# Substitutions in a minibinder against a halobacterial Rieske-type protein

The surface this binder covers is made of short stretches of strand and the loops around them, where lysines, histidines and an aspartate lie among tryptophans and small hydrophobic patches. It belongs to a Rieske-type protein from Halobacteria, possibly one domain of a longer chain. All structures and effects on binding here are computed and have not been tested experimentally.

Target sequence: MTKHTVASVDEIPEGEVMGVEVDGIEIAIVNIGGEFYGIQNVCLHRRQRLHTATQERINEEDCITEGPGVINQEECWMTCPGHDWKFDLKTGENPATGKRMRTFEVSTEDNEIQVEI

Starting binder: GRHNRNLSRRFIRRLRRLYRIVARRFGINEDDFEDFLDNNYFEDEADAYMDGQSFGIKQLVRLGKATLEVRLAFIDAMESTYRRMFILGQ

Predicted structure:
Amino acid sequence: MTKHTVASVDEIPEGEVMGVEVDGIEIAIVNIGGEFYGIQNVCLHRRQRLHTATQERINEEDCITEGPGVINQEECWMTCPGHDWKFDLKTGENPATGKRMRTFEVSTEDNEIQVEI
Amino acid sequence: GRHNRNLSRRFIRRLRRLYRIVARRFGINEDDFEDFLDNNYFEDEADAYMDGQSFGIKQLVRLGKATLEVRLAFIDAMESTYRRMFILGQ
């Protein structure tokens, strides 16, 4: 496992998400109350990116939301903007079914956000 | 549908009932769900549930009812009804 610096803490305000790429892996970095979570950015459903609904998304279908998915800070989950599939940011799981997205260890050091592989 | 022979008949019956219950609470047409199930392939029961939720959200969008609050309430209603029917056996 190798740590990779992906952003400064200031680049991702509370309640926001940023898409990053580390060794060809797309990761959504989410700030929940000053704590950072990492989840695979490509939704397991139709490959829609969690952090945006732009023309660069993998899936060309219309998204339910125009920007990133919905982030719930109190309950620590996020939706995919494609079809509102909900994923727990701690486990990567859909709460009803247990369908799971990959999660990543995220830490901060010297005002920088680091992701382990 | 022919596409979903890999899913149990009991599961499909319960999913239809779940959708009907939630759809009625949100004023969306429940009758289109049968065609949705017949016209789509689902890898497993989890996918069928999650796609069914998305189908319902899409109906809310089409009716101009899909505010953030309504979408989250719909998701919560689907989840709580799913838990009651599939996990708690009610």

The 90-residue minibinder meets the target mainly through helices 3 and 4. Each variant is built on, and compared with, the baseline: the best design so far.

## D47I

Should D47I go into affinity maturation?

Result: No; it is predicted to undermine binding severely.

D47, in the binder's helix 3, forms a salt bridge with target K99. Isoleucine cannot pair with lysine, and the variant has no reliable docked position. An acid probably suits this spot better than a branched hydrocarbon.

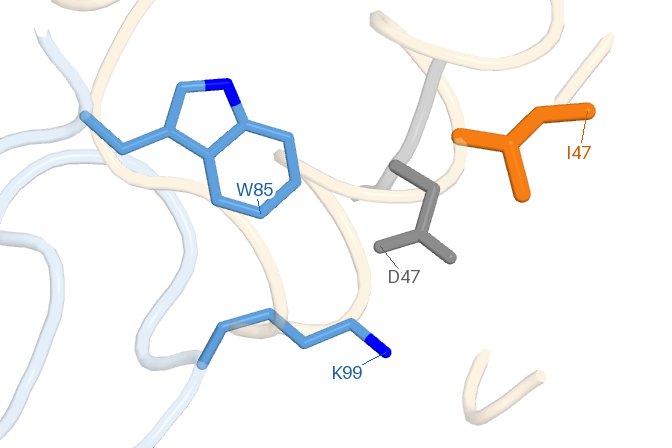
D47I overlaid on the baseline pose near target W85 and K99, with the old side chain gray, the new one orange and target residues blue. Only one of the repeated predictions is pictured each time, with dashes for its possible hydrogen bonds; some don't hold up in repeat predictions, and the text doesn't count them.

## N39D and D47I

Is the N39D, D47I variant an improvement or a regression?

Result: A large regression in predicted binding.

Binder N39, in helix 2, has no consistent contact with the target. Adding an acid there does not make up for removing the one facing target K99, and the binding mode is again uncertain.

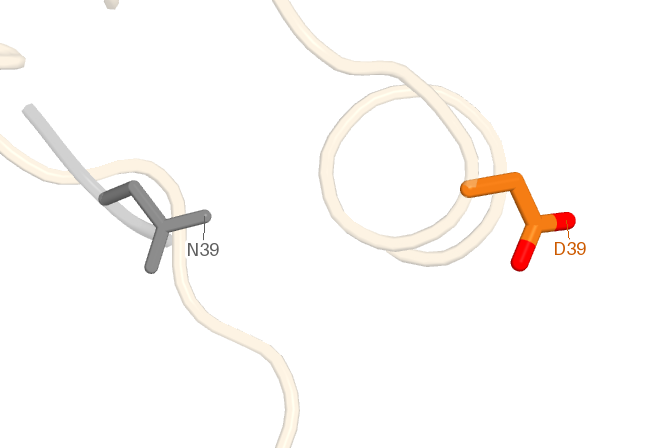
N39D overlaid on the baseline pose, with no target residue near enough to show.

## D47I and Y49F

Were the binder to carry D47I and Y49F, how would it fare?

Result: Likely far worse than the baseline.

Y49, in helix 3, rests against target A96 and T97. Phenylalanine keeps the ring and drops the hydroxyl, but the variant cannot be placed with confidence. D47I alone does the same, so this says little about Y49F.

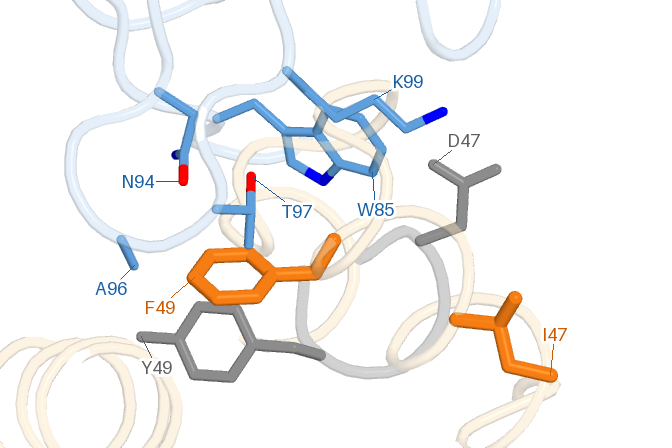
Y49F and D47I overlaid on the baseline pose beside target W85, N94, A96, T97 and K99.

## N39D

Does N39D by itself improve binding?

Result: Yes, predicted binding improves, and this variant becomes the baseline.

Neither asparagine nor aspartate at this helix 2 position keeps a steady hold on the target, so contacts do not explain the gain. The extra negative charge may act indirectly, perhaps on the binder's own fold.

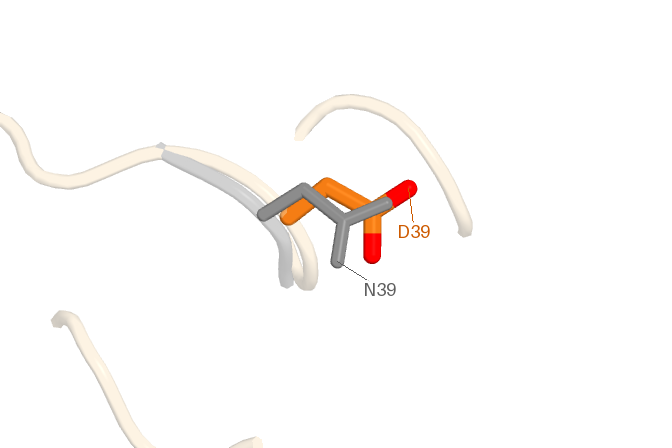
N39D, with no target residue within drawing distance.

## L68R

After L68R, does binding go down?

Result: Yes, it is predicted to fall sharply.

L68, in helix 4, lies against target V70, and arginine still reaches that valine. The likely problem is chemical: a charged group replaces leucine at a hydrophobic contact and gains no salt bridge in return.

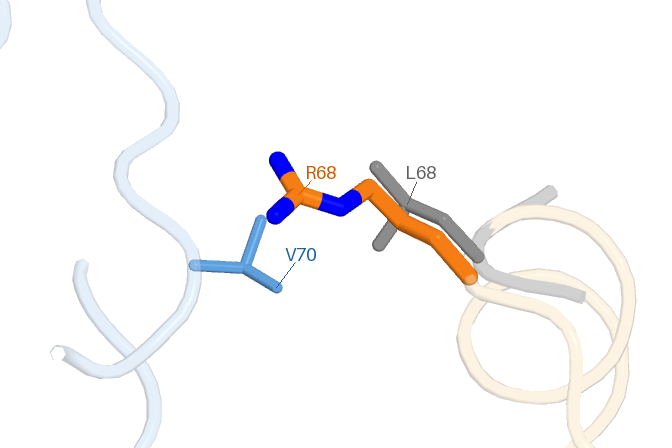
L68R next to target V70.

## D51Q

Should D51Q be kept?

Result: No; it weakens modelled binding.

D51, in helix 3, hydrogen-bonds to target H45, and so does glutamine. Elsewhere, binder D47 loses its salt bridge to K99, and binder S54 trades its hydrogen bond to the H83 backbone for packing against that residue. Losing the charge at position 51 may unsettle these polar contacts.

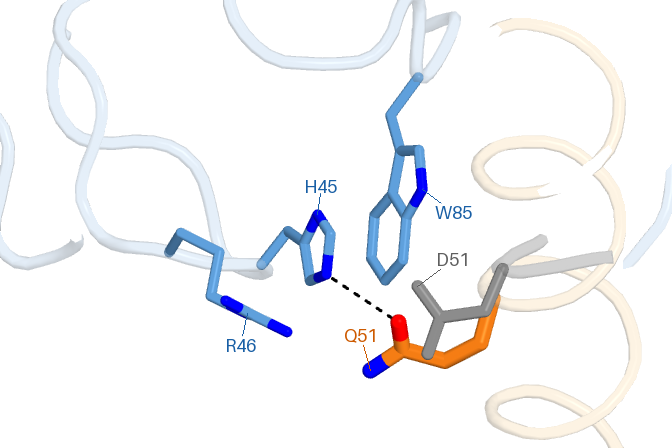
D51Q among target H45, R46 and W85.

## E79F

Is E79F a step forward or back?

Result: A long step back, by prediction.

E79, in helix 4, makes a salt bridge with target K86. Phenylalanine offers a bulky ring with no charge, and no dependable pose emerges, suggesting that this charge pair helps anchor the helix.

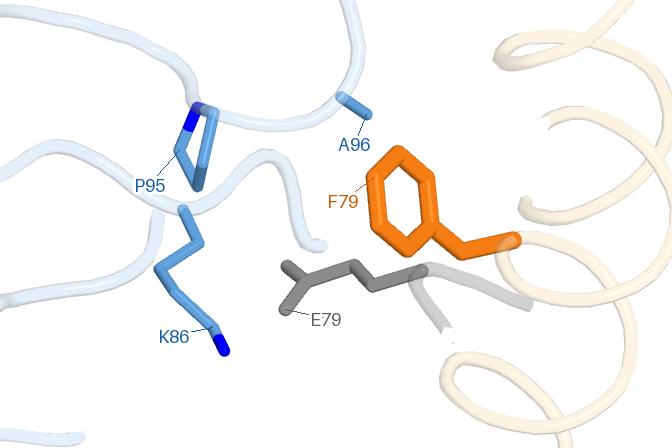
E79F with target K86, P95 and A96.

## I75Q

How would a binder carrying I75Q fare?

Result: It is expected to bind much less well than the baseline.

I75, in helix 4, packs against target D84. Glutamine instead hydrogen-bonds to the D84 backbone, while binder A46, S54 and V61 pick up packing against K99, H83 and I64, respectively. These additions do not help, possibly because a polar amide is costly to bury where isoleucine sat.

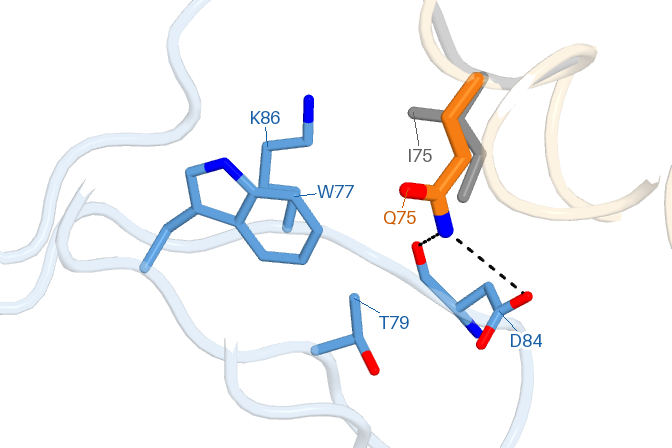
I75Q near target W77, T79, D84 and K86.

## D44E and I87V

Do D44E and I87V together strengthen binding?

Result: No, computed binding declines steeply.

Binder D44, in a loop, forms a salt bridge with target K99, while I87 in helix 4 only grazes A96. Both substitutions are conservative, lengthening an acid and shortening a hydrophobe, yet the complex becomes uncertain. Their effects cannot be separated.

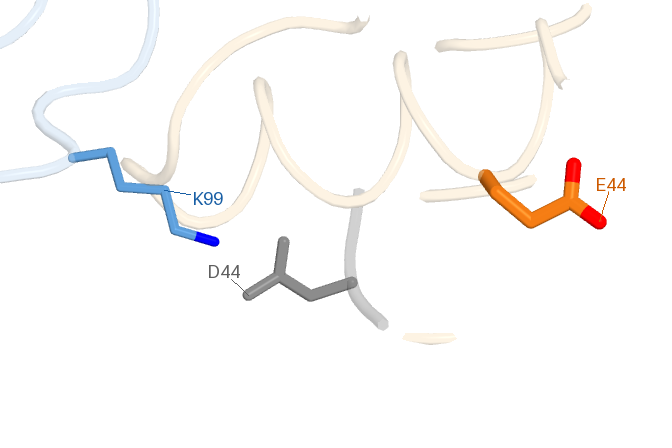
D44E overlaid on the baseline pose beside target K99.

## A46L and I75N

With A46L and I75N, does binding drop?

Result: Yes, the predicted drop is large.

A46, in helix 3, sits against target T97, and I75 against D84. The variant finds no convincing position. Leucine may crowd the first site, and asparagine may repeat glutamine's polarity problem at the second, but neither is isolated here.

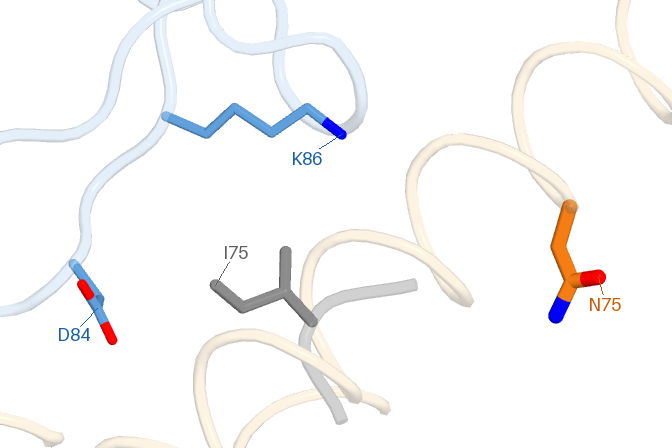
I75N overlaid on the baseline pose near target D84 and K86.

## G52L

Is G52L worth carrying forward?

Result: Yes; it boosts predicted binding and joins N39D in the baseline.

Position 52 lies in helix 3, but neither glycine nor leucine there makes lasting contact with the target. Leucine favors helices much more than glycine does, so it may steady the segment that presents binder M50, Q53 and S54.

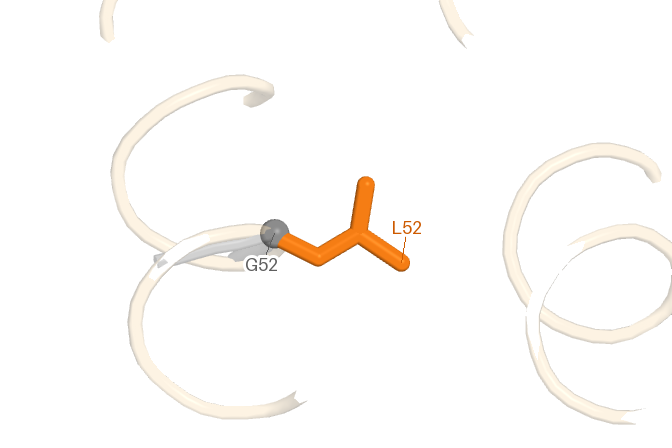
G52L, with no target residue close enough to appear.

## E79Q and Y82N

Does the E79Q, Y82N variant mark progress or a setback?

Result: A major setback in modelled binding.

Both sit in helix 4. Glutamine removes the charge that pairs with target K86, and asparagine removes the ring that leans on A96. The docking becomes unreliable, which echoes E79F, although either substitution could be responsible.

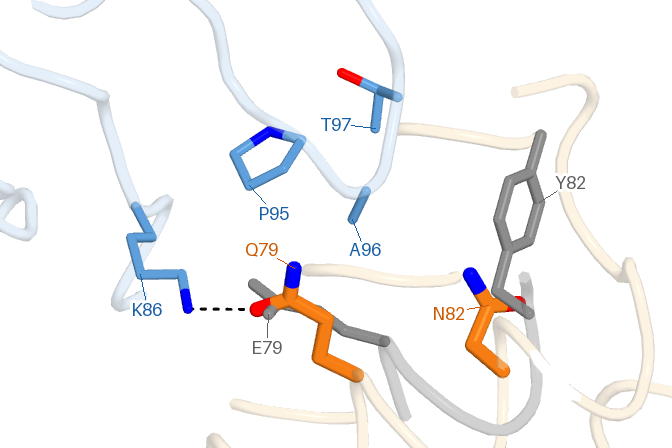
E79Q and Y82N beside target K86, P95, A96 and T97.

## A46D

If the binder carried A46D, how would it compare?

Result: It would likely bind far more weakly.

In this baseline, A46 touches target T97 and K99. Aspartate touches both too, but forms no salt bridge with the lysine. This snug spot probably favors a small, uncharged side chain.

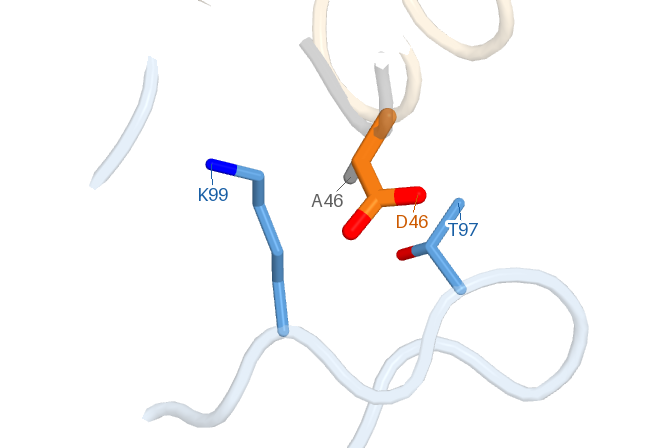
A46D against target T97 and K99.

## D51E and I75M

Is binding better with D51E and I75M?

Result: Yes, it is predicted to improve, and both enter the baseline.

Glutamate keeps the charge and the hydrogen bond to target H45, and adds packing against H45 and W85. Methionine stays nonpolar and reaches T79 as well as D84. Binder I57 also gains contact with D84, while binder L72 loses its packing on V70. Longer side chains of similar chemistry may fill the interface better, though neither substitution can be credited alone.

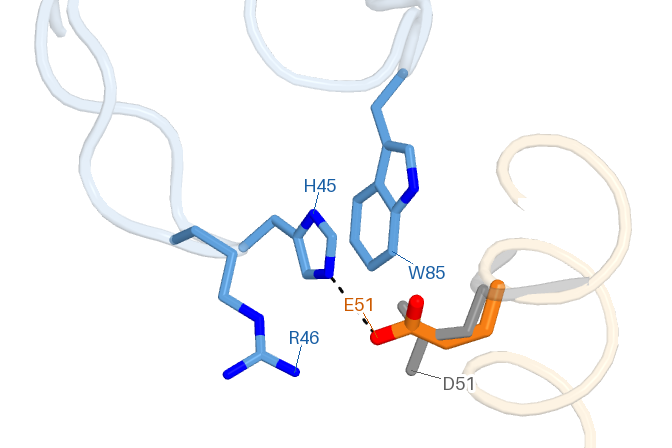
D51E with target H45, R46 and W85.

## Q53M and L72A

Does binding fall after Q53M and L72A?

Result: Yes, the computed loss is substantial.

Q53, in helix 3, hydrogen-bonds to the backbone of target D84, a role methionine cannot readily fill. L72, in helix 4, now only brushes V70 and W77, but may support the binder's fold. With both replaced, the pose is unresolved and the cause ambiguous.

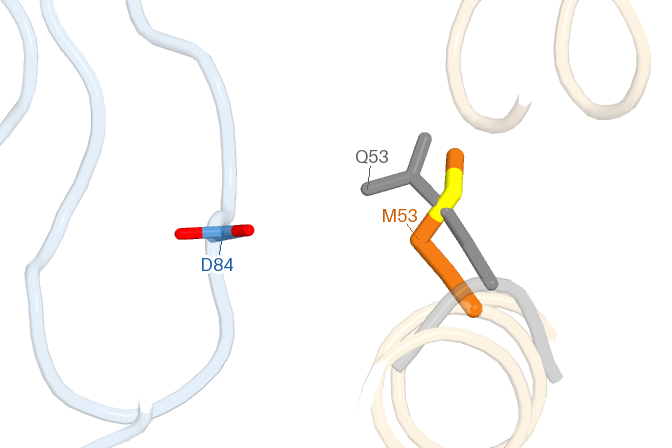
Q53M next to target D84.

## I57F

Should I57F be adopted?

Result: No; it is expected to reduce binding.

I57, in helix 3, nestles against target I64 and D84. Phenylalanine keeps D84 but exchanges I64 for C63 and H83. Binder M75 gains contact with K86, while E51 loses its packing on W85 and S54 its hydrogen bond to the H83 backbone. The larger ring may nudge the helix out of position.

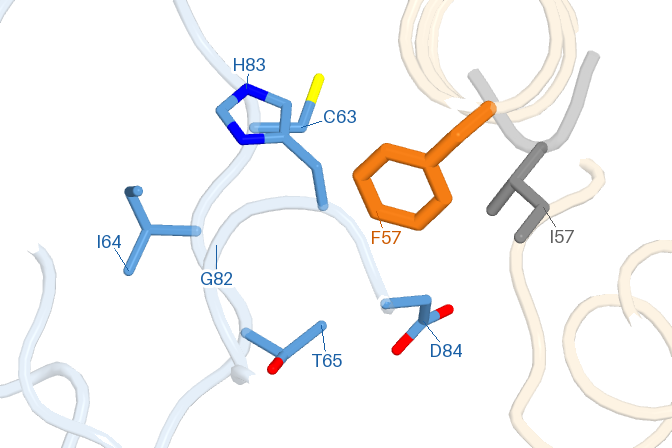
I57F among target C63, I64, H83 and D84.

## D47H and E51D

Is the D47H, E51D variant a gain or a loss?

Result: A large loss in predicted binding.

Binder D47 now makes only glancing contact with target W85 and K99, while E51 engages H45 and W85. The variant has no trustworthy pose. Earlier baselines docked with aspartate at 51, so suspicion falls on removing the acid at 47, although this pair cannot prove it.

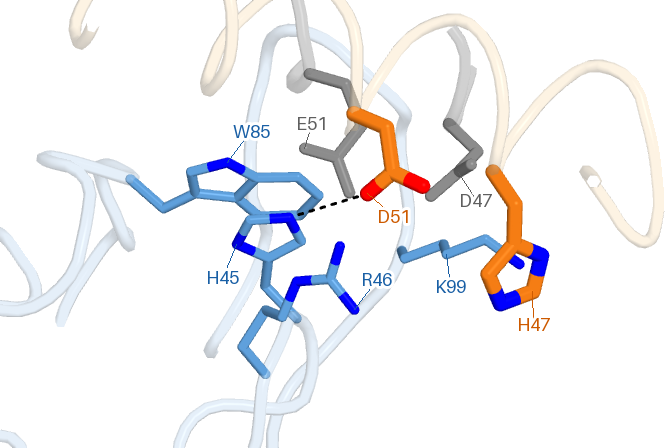
E51D and D47H near target H45, R46, W85 and K99.

## The best design

The best design carries N39D, D51E, G52L and I75M. It is predicted to bind far better than the starting binder, with a confidently modelled interface.

Final binder: GRHNRNLSRRFIRRLRRLYRIVARRFGINEDDFEDFLDDNYFEDEADAYMELQSFGIKQLVRLGKATLEVRLAFMDAMESTYRRMFILGQ

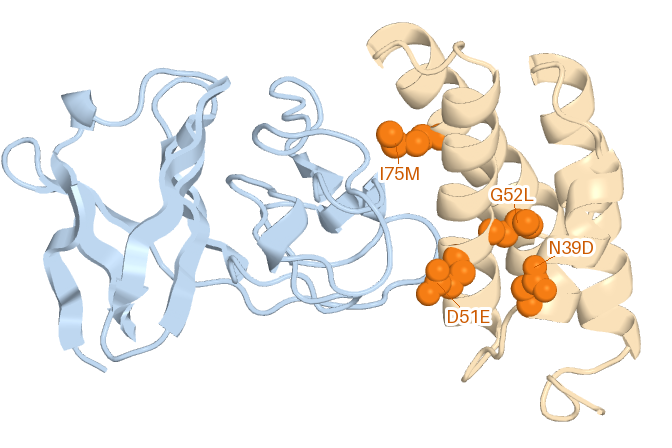
The final complex, with the target pale blue, the binder pale orange and the substituted side chains as orange spheres.

## What this target wants

The predictions favor acids facing the target's lysines: binder D44 at K99 and E79 at K86. They also favor keeping D47, even though its direct contact ends up slight.

At the center, binder M50 lies across target W85, N94, T97 and K99. Around it, an acid at 51 hydrogen-bonds to H45, Q53 and S54 bond to the backbones of D84 and H83, and R71 pairs with D84. M50, S54 and R71 are never varied, so their importance is inferred from structure alone.

For packing, the models prefer a small residue at 46 and aliphatic side chains at 57, 68 and 75, with the tyrosines at 49 and 82 resting on target A96. Away from the contact surface, they favor aspartate at 39 and leucine at 52.

They argue against removing the interface acids, placing charge at 46 or 68, putting a polar amide at 75, or fitting an aromatic ring at 57.